The target is shikimate kinase from Clostridium botulinum, an enzyme in the pathway that makes aromatic amino acids. The site is mostly helical, with some loops, and mixes exposed hydrophobic side chains with acidic and basic ones. The binder is a nanobody. All structures and binding effects here are computed, not measured, and may be mistaken.

Target sequence: MENIVLIGMPLSGKSTLGRELSKILKYDLIDTDTLIEEMEDKSIKEIFKIYGEDYFREKELKIINKLKKESNKVISTGGGLPIYNKNIYELKKIGFTVYLKVPLEELIKRMVKKEYDTRPLLKNNDTKFLEEMYKNRIEIYEKAHTIICNTNYKESLITIVRTYKKWKGI

Starting nanobody: QLQLVESGGGLVQAGGSMRLSCAASGSIRYSYMGWHRQAPGKQRELVAAINGDKTTYDDSVKGRFTISRDNTKNTVYLQMNSLKVEDTAVYYCARADFVELRYAYWGQGTQVTVSS

Co-folded model of the target and the binder:
């Protein structure tokens, strides 16, 4: 199975980097959250609102089983997918698993910029959850095959491709 | 829509104990749940949080407050011991939304008043 799996926090750039890797490697892109939305004919927000988080986490398990059959894919995962149900270990069997690490301060900057597009004021409590999530998740993300600090997209792309080829023994 | 209902607040003397409950209308198993409080004229602040088996406490309540949950009842608890006058606040149960990346579902709050 020759796949690249991208994991990381929300706002880490998984989707953008996944699209560029797909072009470079000539692999198809799978986005796990998009795939769930297509299967359910509902947005992630609607799924959460109507059915709740347990239902969504169960759908993530079904996605993992579907991914076991894939080859030559770039797989961009939802932020929670590796964290729950011990899915990180299954992802590492599915493909070369890359943690796109973004420093917490930079994630906060990205969150603040996004909120200014939809809300005029970001409150301190709004950033506390992202900080809490980061602290709770980093140990799991660091179980990836490799860790890439994603502060420069060009350098990240080059490093991921080089590291992937080395992992395959090319 | 997820609903959160707090109960257990009221008047208590300093040094006393009180247990707050937060009943959720749906599963909380994978959720980041928290108790927040807001004293008059102050910002709402996180007091205690629970996700899975991980708990977090504000320094001002460590050793006195215990957050816990019962997934079969979809309920989060805050056991408050050795209460101080400065613990007087409206206490809110909240659930985080992983899409919006913040505590987004809030109960109506329950008043806790600690008298000397």
């Amino acid at each position: 199975m020759e796949n690249i799996v991208l994991i990381g926090m929300p706002l880490s750039g998984k989707s953008t980097l996944g699209r560029e890797l797909s072009k470079i490697l000539k692999y198809d892109l799978i986005d796990t959250d998009t795939l769930i939305e297509e299967m359910e004919d509902k947005s992630i927000k609607e799924i959460f609102k109507i059915y709740g988080e347990d239902y969504f986490r169960e759908k993530e398990l079904k996605i993992i089983n579907k991914l076991k059959k894939e080859s030559n894919k770039v797989i961009s995962t939802g932020g929670g997918l590796p964290i729950y149900n011990k899915n990180i270990y299954e992802l590492k069997k599915i493909g070369f698993t890359v943690y796109l690490k973004v420093p917490l301060e930079e994630l906060i900057k990205r969150m603040v910029k996004k909120e200014y597009d939809t809300r005029p004021l970001l409150k301190n409590n709004d950033t506390k959850f992202l900080e809490e999530m980061y602290k709770n998740r980093i140990e799991i993300y660091e179980k990836a095959h490799t860790i890439i600090c994603n502060t420069n997209y060009k350098e990240s792309l080059i490093t991921i491709v080089r590291t992937y080829k080395k992992w395959k023994g090319i | 829509q997820l609903q959160l209902v707090e109960s257990g607040g009221g008047l208590v003397q300093a040094g006393g104990s009180m247990r707050l409950s937060c009943a959720a209308s749906g599963s909380i198993r994978y959720s980041y749940m928290g108790w927040h409080r807001q004293a008059p004229g102050k910002q709402r602040e996180l007091v205690a949080a629970i996700n899975g088996d991980k708990t977090t406490y504000d320094d001002s309540v460590k050793g006195r407050f215990t957050i816990s949950r019962d997934n079969t009842k979809n309920t989060v608890y805050l056991q408050m011991n050795s209460l101080k006058v400065e613990d007087t606040a409206v206490y809110y149960c909240a659930r985080a939304d992983f899409v919006e990346l913040r505590y987004a579902y809030w109960g109506q709050g329950t008043q806790v008043t600690v008298s000397s």

Numbering is sequential along each chain and follows no antibody scheme. Substitutions are always in the binder and are made on the running best, initially the starting design.

## Mutant 1

Thr56 to Asn with Tyr103 to Trp is predicted to bind worse. The binder's Tyr103, in CDR3, rests on target Phe129 and hydrogen-bonds to target Glu132, which Thr56 in CDR2 only grazes. Tryptophan is bulkier and lacks the hydroxyl, but without a reliable pose for the mutant, either substitution could be responsible.

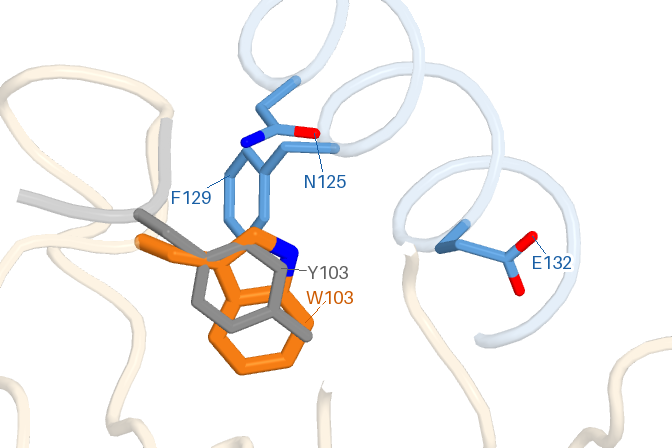
Tyr103 to Trp, with the old side chain gray, the new one orange, and target residues including Phe129 and Glu132 blue. These views use one predicted model apiece and draw its polar contacts as dashes; the description keeps to bonds found in a majority of the models.

## Mutant 2

Asp97 to Pro, again with Tyr103 to Trp, underperforms in silico. Binder Asp97 only brushes target Phe48 and Phe129, and the mutant cannot be placed with confidence. The recurring tryptophan is a reasonable suspect, though proline could also distort CDR3.

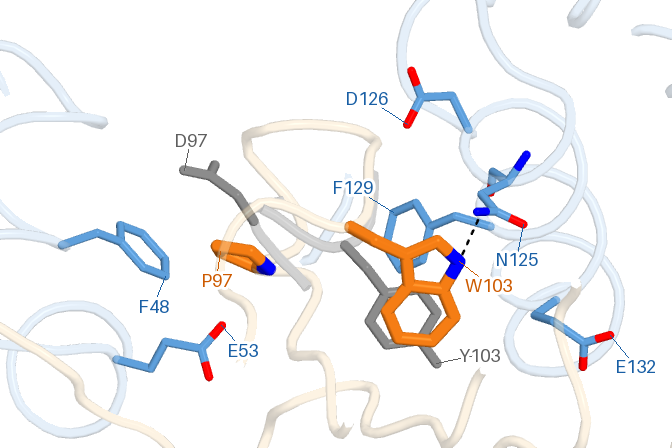
Asp97 to Pro and Tyr103 to Trp, with target Phe48, Phe129 and Glu132.

## Mutant 3

Ser31 to His plus Ala96 to Asp is strongly disfavored by the calculation. Ser31 in CDR1 hydrogen-bonds to target Glu53, while Ala96 in CDR3 lies against target Phe129. The new contacts are uncertain, but a carboxylate would plausibly suit that hydrophobic ring poorly, and histidine may not fit where serine does.

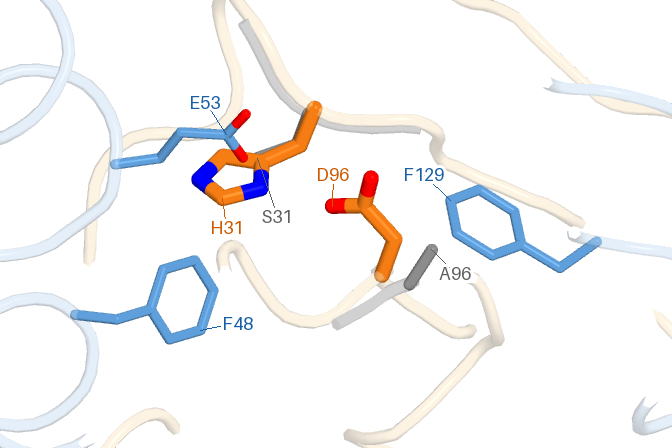
Ser31 to His and Ala96 to Asp, overlaid on the earlier design's pose, with target Phe48, Glu53 and Phe129.

## Mutant 4

With Arg29 to Tyr and Val99 to Leu, predicted binding is essentially unchanged. In CDR1, a salt bridge to target Asp54 gives way to a glancing tyrosine contact. In CDR3, leucine packs against target Ile44 and Lys45, where valine hardly reached Ile44.

Elsewhere, binder Glu100 loses its salt bridge to target Lys45, binder Lys54 gains one to target Glu139, and framework Leu46 meets target Glu132. Gains and losses seem to cancel, and neither substitution is kept.

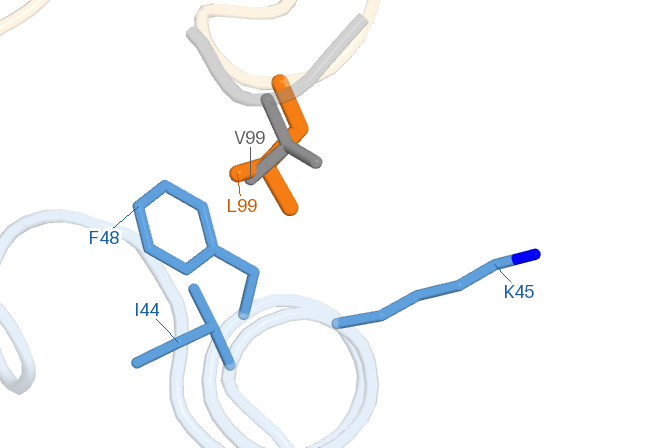
Val99 to Leu beside target Ile44, Lys45 and Phe48.

## Mutant 5

Tyr32 to Lys and Arg95 to Gly make the nanobody much less likely to bind, by the model. Tyr32 in CDR1 nestles among target Phe129, Glu132, Met133 and Asn136. Arg95 in CDR3 leans on target Phe48 and forms a salt bridge with target Glu53. No dependable pose emerges, perhaps because both patches lose support at once.

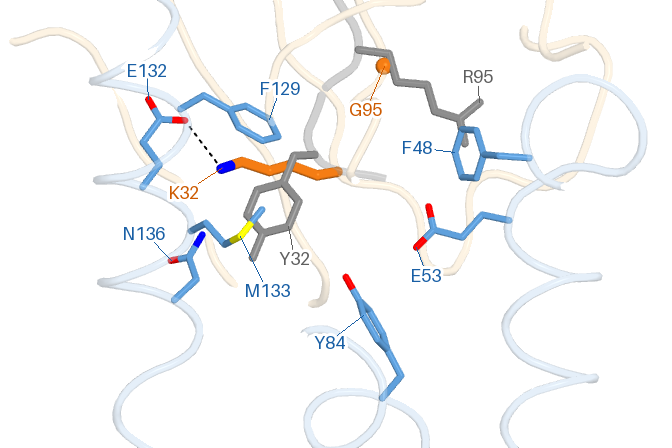
Tyr32 to Lys and Arg95 to Gly, with target Phe48, Glu53, Phe129 and Met133.

## Mutant 6

Ser27 to Asn together with Glu100 to Asn is predicted to bind far worse. Ser27 in CDR1 hydrogen-bonds to target Asp54, and Glu100 in CDR3 pairs with target Lys45. Neutral asparagine cannot form that salt bridge, but mutant 4 loses it at no net cost. With no trustworthy pose, the size of the drop is unexplained.

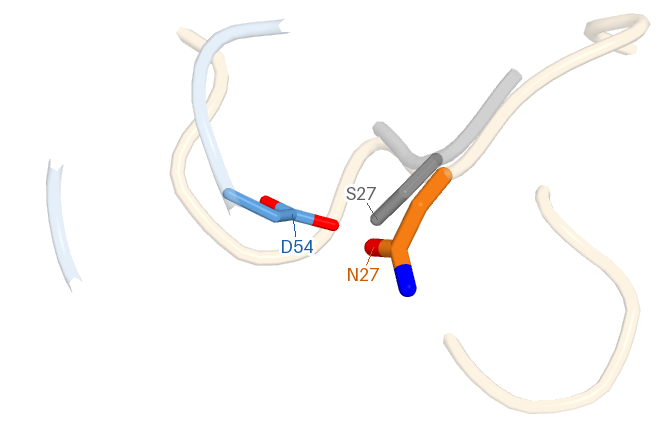
Ser27 to Asn next to target Asp54.

## Mutant 7

With Thr56 to Arg and Phe98 to Pro, the modelled interface improves greatly. Binder Arg56 lies along target Lys135, despite their like charges, where threonine only skimmed target Glu132. In CDR3, Phe98 contacted target Ile44, Phe48, Glu53 and Phe56, whereas proline keeps only Phe48. Binder Arg95 also loses its salt bridge to target Glu53.

These contacts do not explain the gain. Proline may hold the loop in a useful shape, but neither substitution is tested alone. This mutant becomes the running best.

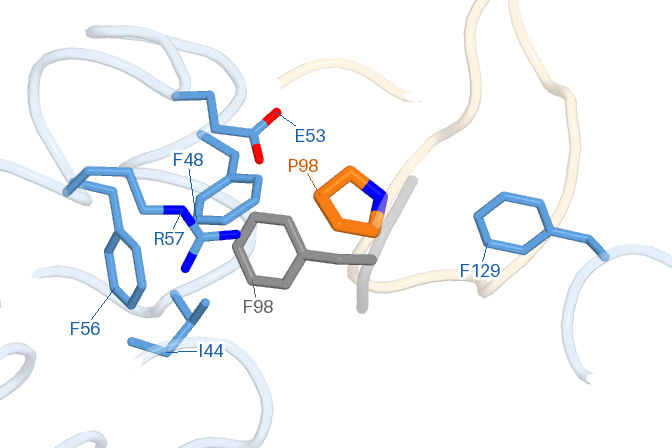
Phe98 to Pro among target Ile44, Phe48, Glu53 and Phe56.

## Mutant 8

Tyr30 to Phe with Ala96 to Phe underperforms badly in silico. Tyr30 in CDR1 sits against target Glu53, Asp54, Arg57 and Tyr84 and hydrogen-bonds to target Asn85. The mutant's placement is unresolved. Losing a hydroxyl in such polar surroundings may hurt, as may crowding target Phe129 with a ring at binder position 96.

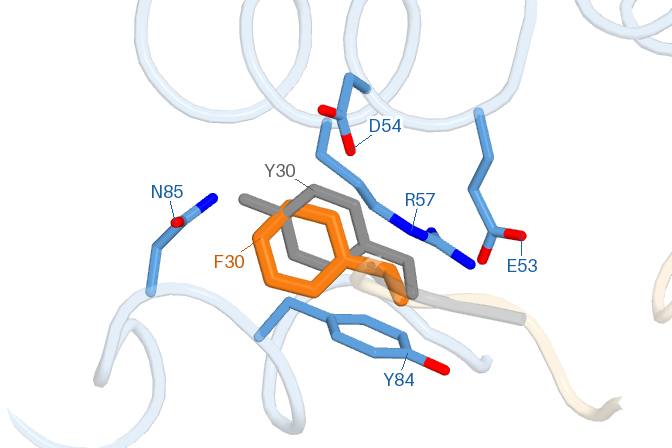
Tyr30 to Phe, with target Glu53, Asp54, Arg57, Tyr84 and Asn85.

## Mutant 9

Tyr32 to Ser plus Val99 to Leu is heavily disfavored by the calculation. Serine still touches target Phe129 but no longer reaches Glu132, Met133 or Asn136. Leucine keeps valine's current contacts with target Lys45 and Phe48 and adds Ile44, while binder Leu101 picks up target Met111. Since the same leucine appears in the neutral mutant 4, the missing ring is the likelier cause.

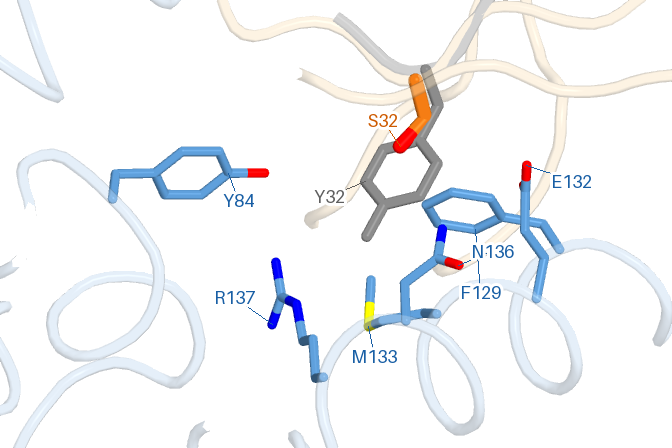
Tyr32 to Ser facing target Phe129, Glu132, Met133 and Asn136.

## Mutant 10

Arg29 to Pro and Leu101 to Phe leave the design far less likely to bind, by the model. Binder Arg29 now only grazes target Asp54 and Asn85, while Leu101 in CDR3 tucks against target Pro10 and Met133. Proline could bend CDR1, or phenylalanine could be too large for that spot; there is no reliable pose to decide between them.

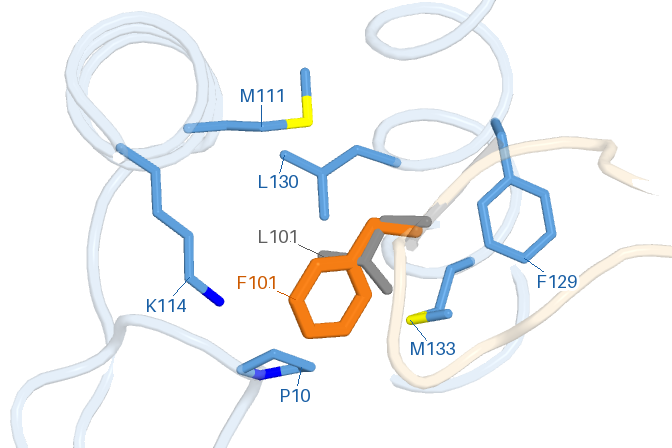
Leu101 to Phe near target Pro10, Met111, Phe129 and Met133.

## Mutant 11

After Tyr32 to Asp and Arg56 to Ser, the modelled interface deteriorates. Aspartate retains only target Phe129 from tyrosine's patch, and binder Tyr103 loses its hydrogen bond to target Glu132. Serine leaves target Lys135 and hydrogen-bonds to Glu132, which framework Leu46 now touches too. Binder Arg95 regains its salt bridge to target Glu53. These gains may partly cushion the loss of the ring.

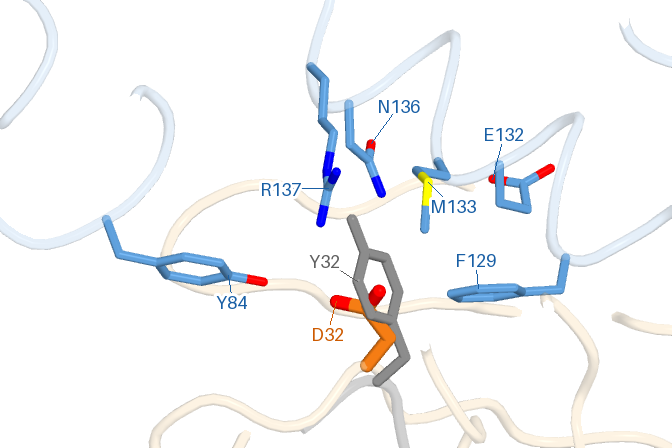
Tyr32 to Asp, with target Phe129, Glu132, Met133 and Asn136.

## Mutant 12

Tyr32 to Phe with Ala96 to Gly is predicted to bind better. Phenylalanine holds on to target Phe129, Met133 and Asn136 but not Glu132, and glycine nearly gives up alanine's contact with Phe129. In CDR2, Ala49 now meets target Glu132, while Asn51 gains packing and a backbone hydrogen bond with target Asn136. Binder Tyr103 loses its hydrogen bond to Glu132.

Trimming these side chains while keeping the ring may let CDR2 settle closer. Both substitutions are carried forward.

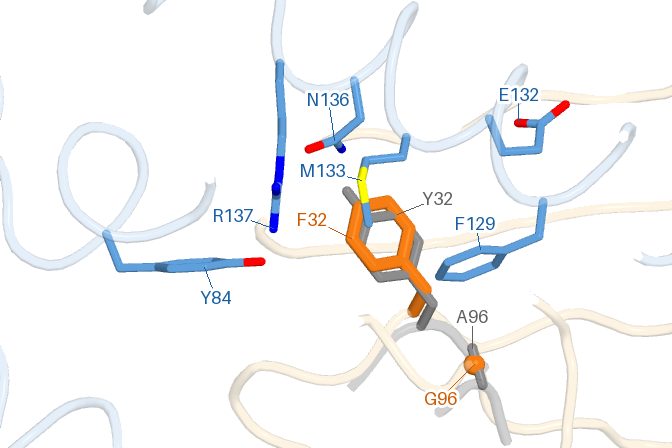
Tyr32 to Phe and Ala96 to Gly beside target Phe129, Met133 and Asn136.

## Mutant 13

Arg56 to His plus Asp97 to Phe underperforms in silico. In the running best, binder Arg56 lies against target Glu132 and Lys135 and forms a salt bridge with the glutamate, which histidine scarcely reaches. Phenylalanine trades a faint contact with target Phe129 for packing against Lys45 and Phe48.

Binder Arg29, Val99 and Glu100 also gain contacts, but binder Ala49 leaves target Glu132 and binder Asn51 loses a hydrogen bond to target Tyr84. The CDR2 losses appear to outweigh the gains.

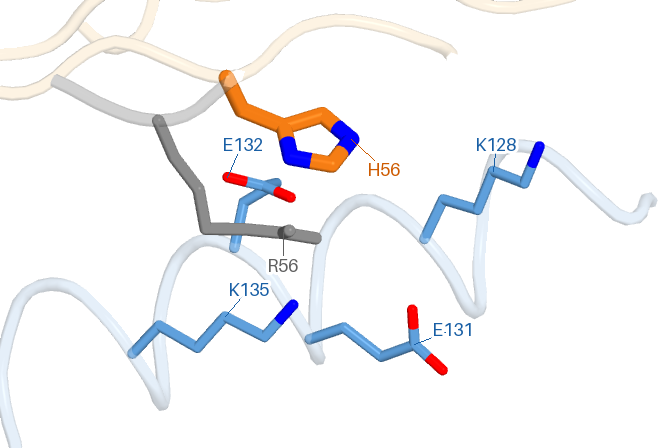
Arg56 to His near target Glu132 and Lys135.

## Mutant 14

With Lys54 to His and Leu101 to Lys, the modelled interface deteriorates sharply. In CDR2, histidine still hydrogen-bonds to target Asn136 but lacks lysine's packing there and its salt bridge to target Glu139. Binder Leu101 contacted target Pro10, Leu11, Met111, Phe129 and Met133, and its replacement keeps only Pro10. That hydrophobic cluster probably disfavors a charge, though both substitutions may contribute.

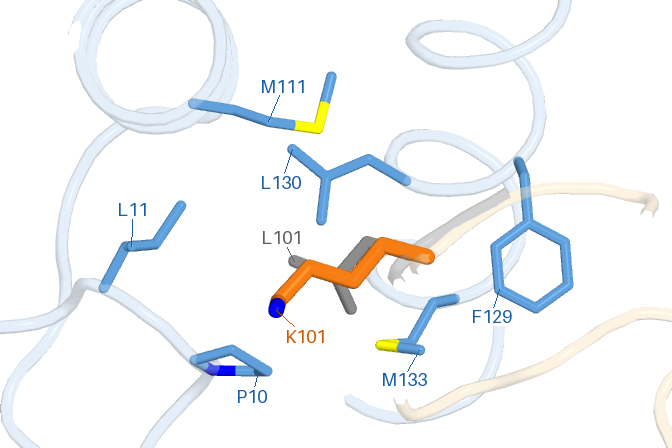
Leu101 to Lys among target Pro10, Leu11, Met111, Phe129 and Met133.

## Mutant 15

Phe32 to Tyr with Asn51 to Val is favored by the calculation. The restored tyrosine keeps the ring's contacts, regains target Glu132 and hydrogen-bonds to target Arg137. Valine stays against target Asn136 but gives up asparagine's hydrogen bonds to it and to target Tyr84. Binder Tyr103 gains contact with target Lys128, while binder Tyr30 loses its bond to target Asn85.

The bond to Arg137 may help, but its effect cannot be separated from valine's. Both substitutions are kept.

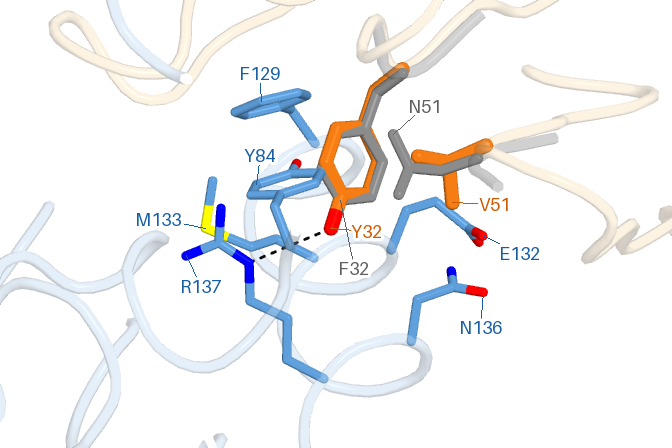
Phe32 to Tyr and Asn51 to Val, with target Tyr84, Glu132, Asn136 and Arg137.

## What the target wants

Mutant 15 is the best overall and is predicted to bind far better than the start. Its net substitutions are Asn51 to Val, Thr56 to Arg, Ala96 to Gly and Phe98 to Pro.

Final nanobody: QLQLVESGGGLVQAGGSMRLSCAASGSIRYSYMGWHRQAPGKQRELVAAIVGDKTRYDDSVKGRFTISRDNTKNTVYLQMNSLKVEDTAVYYCARGDPVELRYAYWGQGTQVTVSS

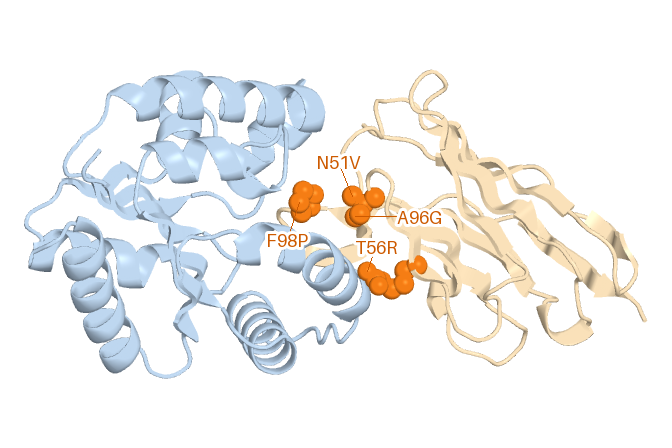
The final complex, with the target pale blue, the binder pale orange, and side chains that differ from the start as orange spheres.

The predictions favor covering the target's hydrophobic patch with an aromatic ring at binder position 32, against target Phe129, Met133 and Asn136, and leucine at 101, against target Pro10, Leu11 and Met133. Around these, the best design keeps Tyr30 on the polar patch near target Glu53, Tyr103 on target Phe129, Ser27 bonded to target Asp54, and Glu100 paired with target Lys45.

They also favor binder Arg56 by target Glu132 together with binder Pro98 on target Phe48, and a very small residue at 96, while valine at 51 sits comfortably on target Asn136. Substitutions come in pairs throughout, so each single-position preference is an inference. On that basis, the predictions argue against small or charged residues at binder position 32, bulk or negative charge at 96, lysine or phenylalanine at 101, and tryptophan at 103.